# Fitting a minibinder to 7-carboxy-7-deazaguanine synthase

A tryptophan sits on a helix of 7-carboxy-7-deazaguanine synthase from Bacteroidales, offering a broad, flat ring for a binder to rest against. Our starting design, a 64-residue minibinder, meets this ring and the neighbouring helical surface with its first helix and the face of a sheet.

Target sequence: MKKINEIFYSIQGEGYYTGVPAIFIRFSGCNLNCEFCDTDHSLGKIMSDEEILDIIRKFPAKHVVLTGGEPSMQLDDCFLSLLKAQGFYLQIETNGTLTKGFDAVTRWCDWITCSPKKDCVRKQMDELKVVYLSQDMSVYKQYSCKHKMLQPCSMQNTKEVIEFIKKNPEWRLSLQTHKYLHIR

Starting binder: MKEEAKEIAEEPLENIRKILGAKDAKIIIEDKGDDEYEVEIVYDDKILALYVLDGELVGSRFRQ

The predicted pose of the binder on its target:
């Protein structure tokens, strides 16, 4: 059983897979942010793995984005292996605060997008996605990743982000294109 | 160990048979050497390949 905020089909608007049609599974709850998540009682529905599968397999795409609060807290080998067995490509969006060294995400997900916070313990990921707030960018050198994505904060500092990228070309621009297009 | 690779595939195989209804699902194990195995679960003209190294699942791939 999983607590699900919403399931919907749209276009990935952020990061490396921007523009890809994707099925979004937004999980409710995040233990790292328990103080911020204590208002989640009215949000989300308890669903079985079969109920989730029945919904997502009706959409015409195979790219799945596992997102939400922190999806890794609810993901397990049984659920993820079933998604893989149905031919889904699994992208997780995580804040990197996983305390488990051997979790189901590492075993089954095809693509790990991590947006680290101060207490982030995950050092390896496919995609490092950072919202730029003029913070010390040298802290991100500790992470092992193939793709570094830098994103303006609420579309407000795009020029600053562009100037940083031009000076640090290992970073790539990530926009929130779904907000420009007014889609979910 | 080959036995560890078989054990890793047991739950996915049972779930494919029971939940996905692929009752004829079967396992093929390829010894890659150096305690590396590829375990293929074959079902309904599909393959879920599991990559096992040193007794641990380190990846998977779907093929059709």
């Amino acid at each position: 059983m999983k607590k699900i905020n919403e399931i919907f089909y749209s276009i990935q608007g952020e990061g490396y897979y921007t523009g890809v049609p994707a099925i979004f599974i937004r999980f409710s709850g995040c233990n790292l942010n328990c103080e911020f998540c204590d208002t989640d009682h009215s949000l989300g529905k308890i669903m079985s793995d079969e109920e989730i599968l029945d919904i997502i397999r009706k959409f015409p795409a195979k790219h799945v984005v596992l997102t939400g609060g922190e999806p890794s807290m609810q993901l397990d080998d049984c659920f993820l292996s079933l998604l893989k067995a149905q031919g889904f490509y699994l992208q997780i969006e995580t804040n990197g605060t996983l305390t488990k060294g051997f979790d189901a995400v590492t075993r089954w997900c095809d693509w790990i997008t991590c947006s680290p916070k101060k207490d982030c313990v995950r050092k390896q990921m496919d995609e490092l996605k950072v919202v730029y707030l003029s913070q010390d960018m040298s802290v991100y050198k500790q992470y092992s990743c193939k793709h570094k994505m830098l994103q303006p904060c609420s579309m407000q500092n795009t020029k600053e982000v562009i100037e940083f990228i031009k000076k640090n070309p290992e970073w790539r621009l990530s926009l929130q294109t779904h907000k420009y297009l007014h889609i979910r | 160990m080959k036995e560890e690779a078989k054990e890793i595939a047991e739950e996915p195989l049972e779930n494919i048979r029971k939940i996905l209804g692929a009752k004829d699902a079967k396992i093929i194990i390829e010894d890659k050497g150096d305690d590396e195995y590829e375990v293929e679960i074959v079902y309904d003209d599909k393959i879920l390949a599991l990559y096992v190294l040193d007794g641990e699942l380190v990846g998977s791939r779907f093929r059709q």

The binder's Pro12, Leu50, Leu57 and Ser60 gather around that tryptophan, Trp108, while its Ile16, Tyr43, Leu48 and Phe62 surround target Ala85. All structures here are model-generated, and all binding effects are predicted from them rather than measured. Each design makes its substitutions in the running best, initially the starting binder.

## Design 1: p.Glu56Lys and p.Ser60Ile

Carrying p.Glu56Lys and p.Ser60Ile, the binder is predicted to hold the target more weakly than the running best does. Both positions lie on strand 4. Residue 56 has no stable target contact in either form, and Ile60 rests on target Trp108 as serine does.

Elsewhere, binder Ile19 and Leu20 lose their packing against target Glu50 and Gln86, respectively, and binder Glu11 comes near the similarly negative target Asp77. Looser packing and charge repulsion may explain the decline, though neither substitution can be singled out. Both are dropped.

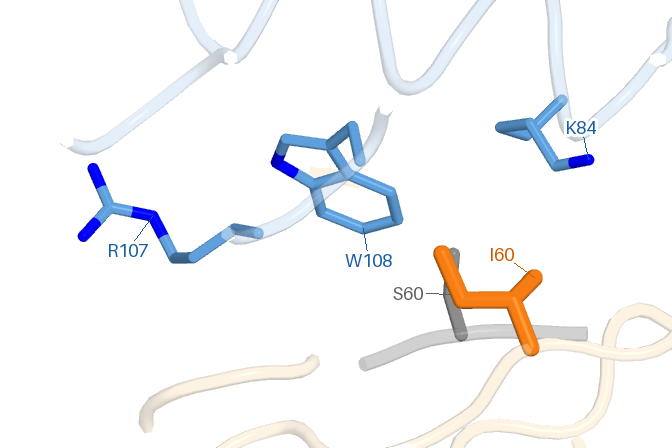
Binder p.Ser60Ile, with the old side chain in gray, the new one in orange, and target Lys84, Arg107 and Trp108 in blue. The close-ups each come from a single predicted structure, whose polar contacts are dashed; the text goes by what most predictions agree on, which may be fewer bonds.

## Design 2: p.Leu57Tyr

For the p.Leu57Tyr variant, the predicted verdict is a severely impaired binder. Leu57, on strand 4, nestles against target Arg107 and Trp108, whereas the tyrosine variant cannot be placed reliably on the target. A longer, rigid ring with a polar tip may not fit where leucine does. Leucine stays.

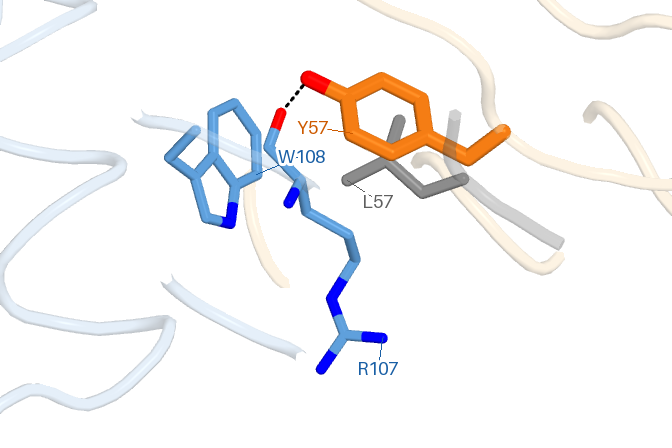
Binder p.Leu57Tyr beside target Arg107 and Trp108.

## Design 3: p.Leu48Tyr and p.Phe62Tyr

Here p.Leu48Tyr and p.Phe62Tyr are examined together, and predicted binding is greatly diminished. In the running best, Leu48 on strand 3 covers target Lys84 and Ala85, and Phe62 on strand 4 lies over target Ala85, Gln86 and Gly87. The variant has no dependable bound arrangement. Extra bulk or a buried hydroxyl could be responsible at either position, and neither substitution is kept.

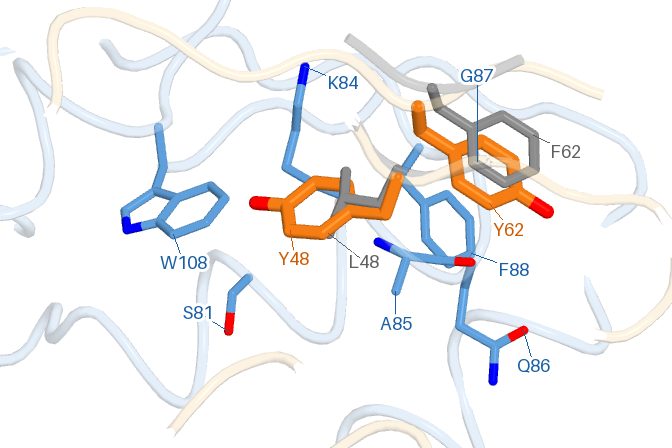
Binder p.Leu48Tyr and p.Phe62Tyr, overlaid on the earlier pose near target Lys84, Ala85, Gln86 and Gly87.

## Design 4: p.Tyr43Asp

The model's output for p.Tyr43Asp is impaired binding. Tyr43, on strand 2, both presses against target Ala85 and hydrogen-bonds to its backbone. Aspartate makes no lasting contact, probably because it is too short and lacks the ring and hydroxyl. The binder also shifts, separating its Pro12, Asn15 and Leu48 from target Trp108, Leu82 and Ala85, respectively. Tyrosine is retained.

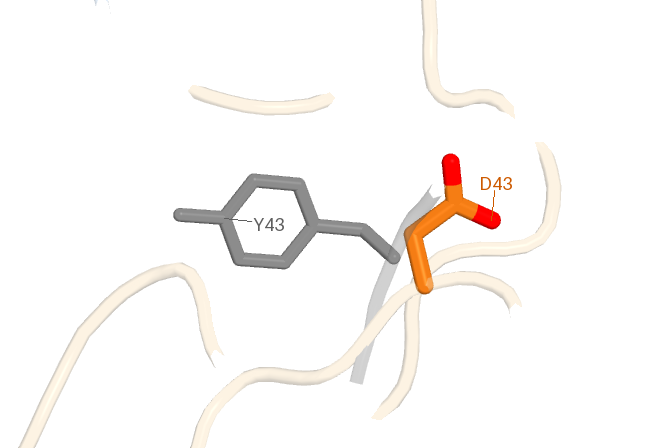
Binder p.Tyr43Asp, with the old binder overlaid on the new pose and no target residue close enough to draw.

## Design 5: p.Pro12Asn and p.Ser60Thr

With p.Pro12Asn and p.Ser60Thr, the binder forms a weaker predicted interaction than the running best. Both new side chains still reach target Trp108. On helix 1, however, Asn12 lacks proline's contact with target Ser81, and Asn15 comes off target Leu82. Proline's compact, nonpolar ring may suit this spot better than an amide, although the threonine could also contribute. The pair is discarded.

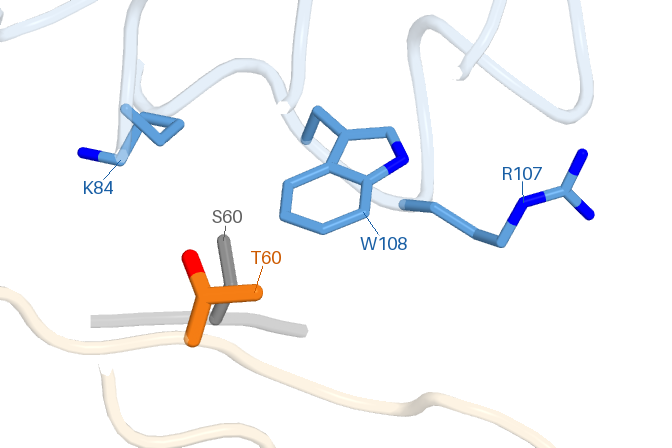
Binder p.Ser60Thr with target Lys84, Arg107 and Trp108.

## Design 6: p.Glu11Met

For p.Glu11Met, the computed verdict is an improved binder. Glu11, on helix 1, only grazes target Cys78, whereas methionine settles against both Cys78 and its neighbour Asp77. A flexible, uncharged side chain plausibly helps twice, adding packing while removing a negative charge near the target's aspartate. This design becomes the running best.

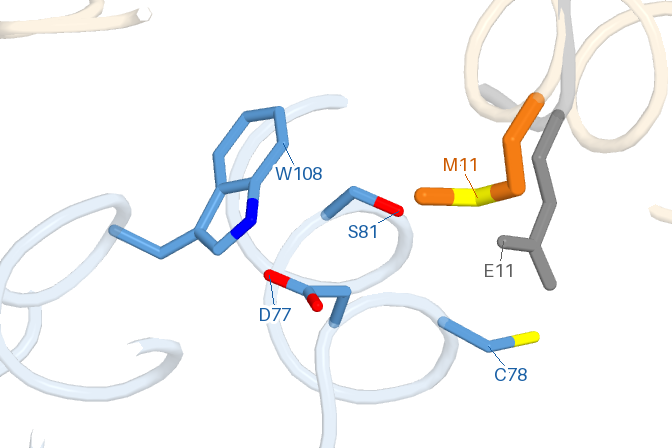
Binder p.Glu11Met among target Asp77, Cys78, Ser81 and Trp108.

## Design 7: p.Asn15Thr and p.Phe62Ile

This design examines p.Asn15Thr with p.Phe62Ile, and modelled binding falls sharply. Beforehand, Asn15 on helix 1 touches target Leu82, and binder Phe62 spans target Ala85 to Gly87. Afterwards, no trustworthy placement emerges. Both replacements branch close to the backbone: threonine may strain the helix, and isoleucine may be a poor stand-in for a flat ring. Their effects cannot be separated, and both are dropped.

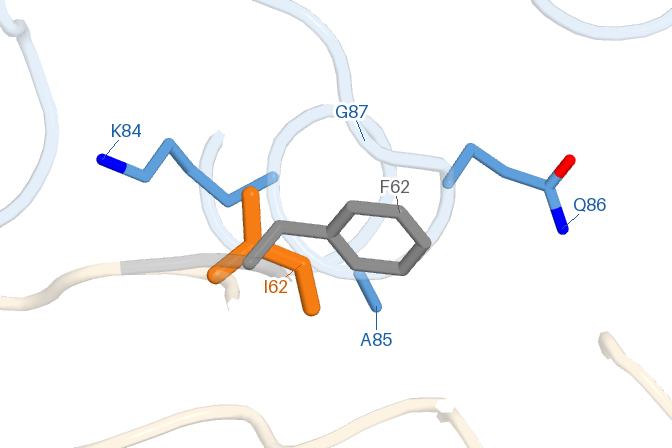
Binder p.Phe62Ile beside target Lys84, Ala85, Gln86 and Gly87.

## Design 8: p.Leu48Arg

For p.Leu48Arg, the model returns strongly impaired binding. Binder Leu48 offers a nonpolar surface to target Lys84 and Ala85, and with arginine the binder's position becomes uncertain. A long, positive side chain may crowd this patch and repel the lysine. Crowding would also fit the tyrosine in design 3. Leucine remains.

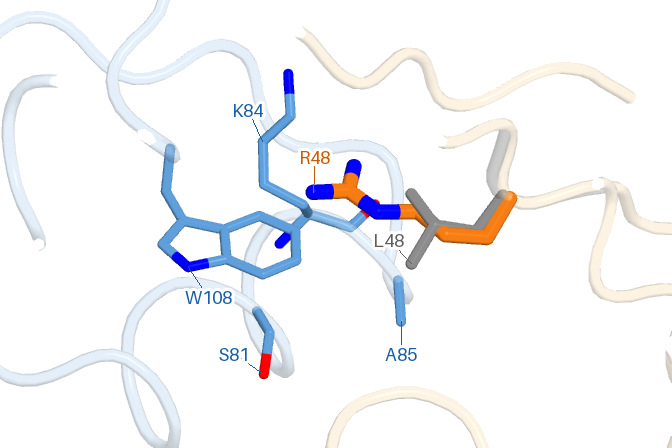
Binder p.Leu48Arg, overlaid on the earlier pose near target Ser81, Lys84, Ala85 and Trp108.

## Design 9: p.Lys18Arg and p.Gly59Ser

Carrying p.Lys18Arg and p.Gly59Ser, the binder is expected to bind more strongly than the running best. On helix 1, Arg18 brushes the oppositely charged target Glu50, where lysine makes no stable contact. On strand 4, Ser59 keeps glycine's light touch on target Arg107 and extends it to Thr106.

The benefit may be indirect. Binder Ser60 gains a backbone-to-backbone hydrogen bond with target Arg107, while binder Leu20 reaches target Ala85 and binder Leu48 trades that alanine for target Trp108. In exchange, binder Asn15 and Phe62 let go of target Leu82 and Gln86, respectively. Both substitutions carry forward, their individual contributions unknown.

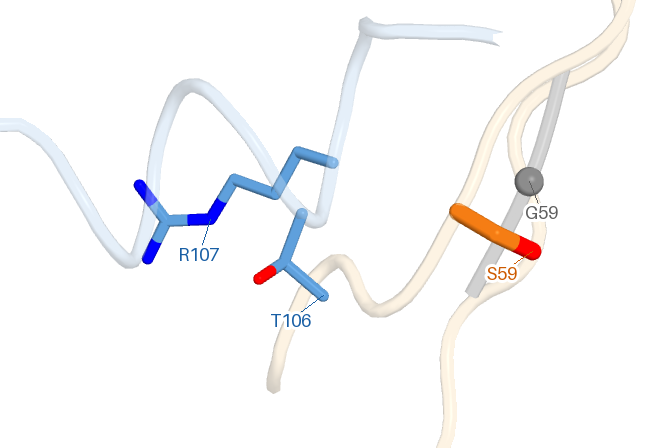
Binder p.Gly59Ser next to target Thr106 and Arg107.

## Design 10: p.Lys2Leu and p.Asn15Pro

The predicted verdict on p.Lys2Leu with p.Asn15Pro is a much poorer binder. In helix 1 of the running best, Lys2 has no regular target partner and Asn15 only skims target Cys78 and Ser81. The variant yields no reliable complex, so there are no new contacts to explain the loss. This design is set aside.

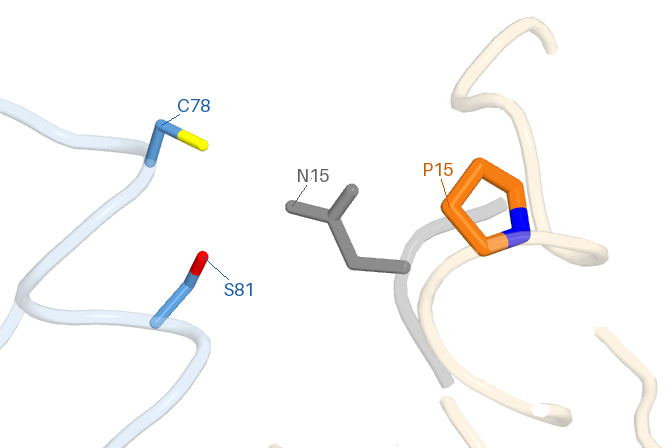
Binder p.Asn15Pro, overlaid on the earlier pose near target Cys78 and Ser81.

## Design 11: p.Met1Ser and p.Lys2Leu

Here p.Met1Ser and p.Lys2Leu are examined, and predicted binding is diminished. Neither position, at the binder's amino terminus, holds a target contact before or after. Farther away, binder Leu48 and Phe62 regain target Ala85 and Gln86, respectively, but Leu48 leaves target Trp108 and binder Ser60 loses its hydrogen bonding to target Lys84. Those losses may matter, though how the substitutions cause them is unclear. The running best is unchanged.

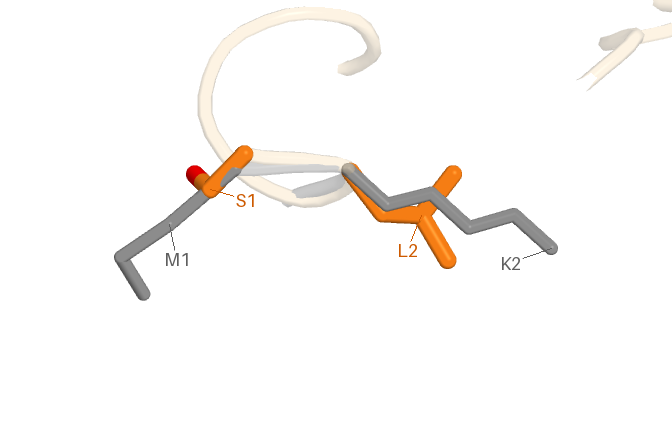
Binder p.Met1Ser and p.Lys2Leu, with no target residue near enough to draw.

## Design 12: p.Asn15Pro

The model's output for p.Asn15Pro alone is greatly impaired binding. Asparagine's glancing contact with target Cys78 and Ser81 gives way to a complex with no well-defined arrangement. Proline lacks the backbone hydrogen-bond donor that a helix normally uses, but the contacts do not establish that as the cause. The variant is not adopted.

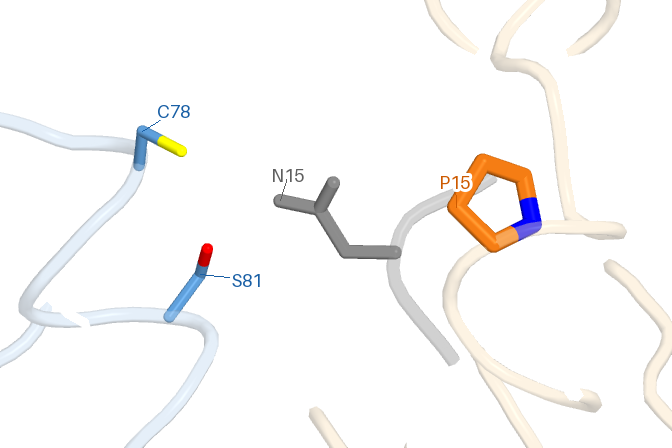
Binder p.Asn15Pro, superimposed on the earlier pose beside target Cys78 and Ser81.

## Design 13: p.Leu57Asp

With p.Leu57Asp, the binder's predicted interaction is far weaker than that of the running best. Leu57 lies against target Arg107 and Trp108 and makes a backbone hydrogen bond to the arginine. Aspartate could in principle pair with that positive charge, yet the variant finds no convincing placement. Together with design 2, this suggests a need for a medium-sized, nonpolar side chain. Leucine stays.

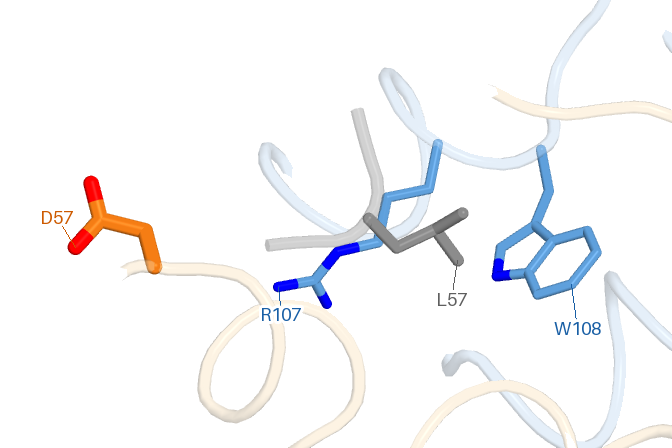
Binder p.Leu57Asp, overlaid on the earlier pose near target Arg107 and Trp108.

## Design 14: p.Met1Ser and p.Asn15Pro

For p.Met1Ser with p.Asn15Pro, the computed verdict is an improved binder. Pro15 fits against target Cys78 and Leu82, a nonpolar patch that plausibly suits its ring. Binder Met11 leaves that cysteine, gaining packing against target Arg107 and Trp108 and a backbone hydrogen bond to target Ser81. Binder Leu20 and Leu48 lose target Ala85 and Trp108, respectively.

Yet the same proline fares badly in designs 10 and 12. Only Ser1 distinguishes this design from design 12, and like Met1 it has no stable target partner, so the contacts do not explain the reversal. The substitutions enter the running best as a pair.

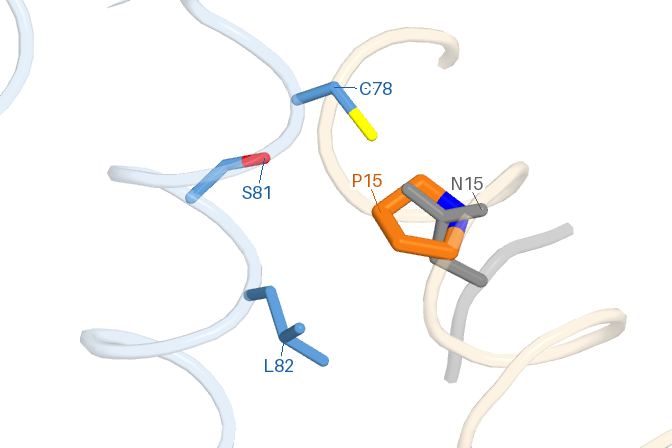
Binder p.Asn15Pro with target Cys78, Ser81 and Leu82.

## Design 15: p.Ile19Leu and p.Phe62His

Here p.Ile19Leu and p.Phe62His are examined, and modelled binding drops steeply. Ile19 on helix 1 leans on target Glu50 and Leu82, while binder Phe62 covers target Ala85 to Gly87. The variant cannot be positioned with confidence. Histidine's smaller, more polar ring may cover that surface poorly, though leucine's different branching could also matter. Neither is kept.

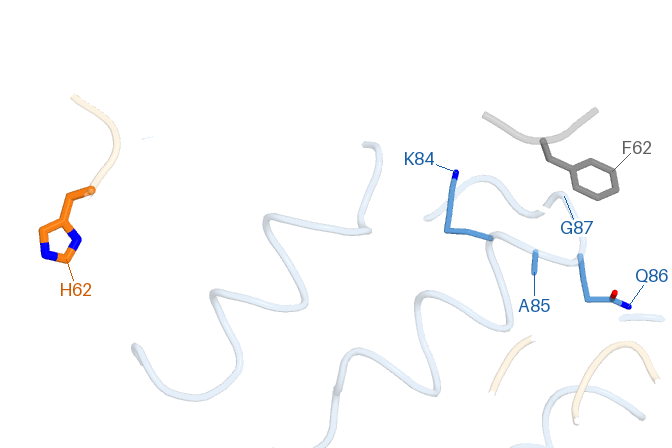
Binder p.Phe62His, overlaid on the earlier pose near target Lys84, Ala85, Gln86 and Gly87.

## What this target wants from a binder

The overall best is design 14, which carries p.Met1Ser, p.Glu11Met, p.Asn15Pro, p.Lys18Arg and p.Gly59Ser. It is predicted to bind far better than the start, through a confidently modelled interface.

Final binder: SKEEAKEIAEMPLEPIRRILGAKDAKIIIEDKGDDEYEVEIVYDDKILALYVLDGELVSSRFRQ

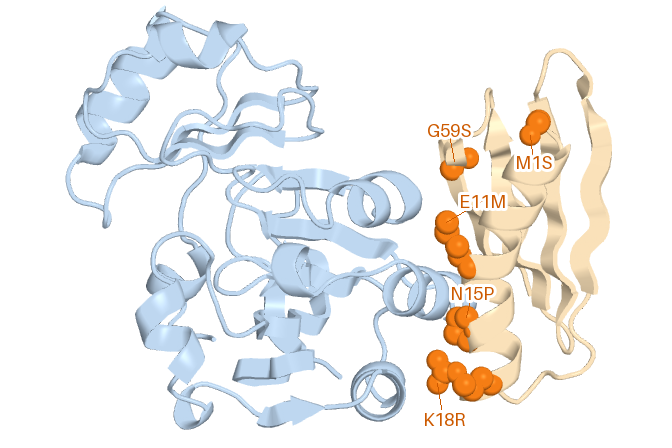
The whole final complex, with the target pale blue, the binder pale orange and side chains that differ from the start as orange spheres.

The predictions favor close, largely nonpolar packing around target Trp108 and Ala85. Binder Pro12, Leu50, Leu57 and a small Ser60 meet the tryptophan, joined by an uncharged Met11 that also covers target Asp77. Binder Ile16, Leu48, Phe62 and a hydrogen-bonding Tyr43 enclose the alanine, while binder Ile19 and Leu20 cover target Leu82. In the binder, Arg18 and Ser59 are favored together, and Pro15 only alongside Ser1.

The predictions disfavor acidic residues at binder positions 11, 43 and 57, arginine at 48 and tyrosine at 57. They also favor keeping Phe62 and Ser60, more tentatively, because every replacement of those residues comes with a second substitution.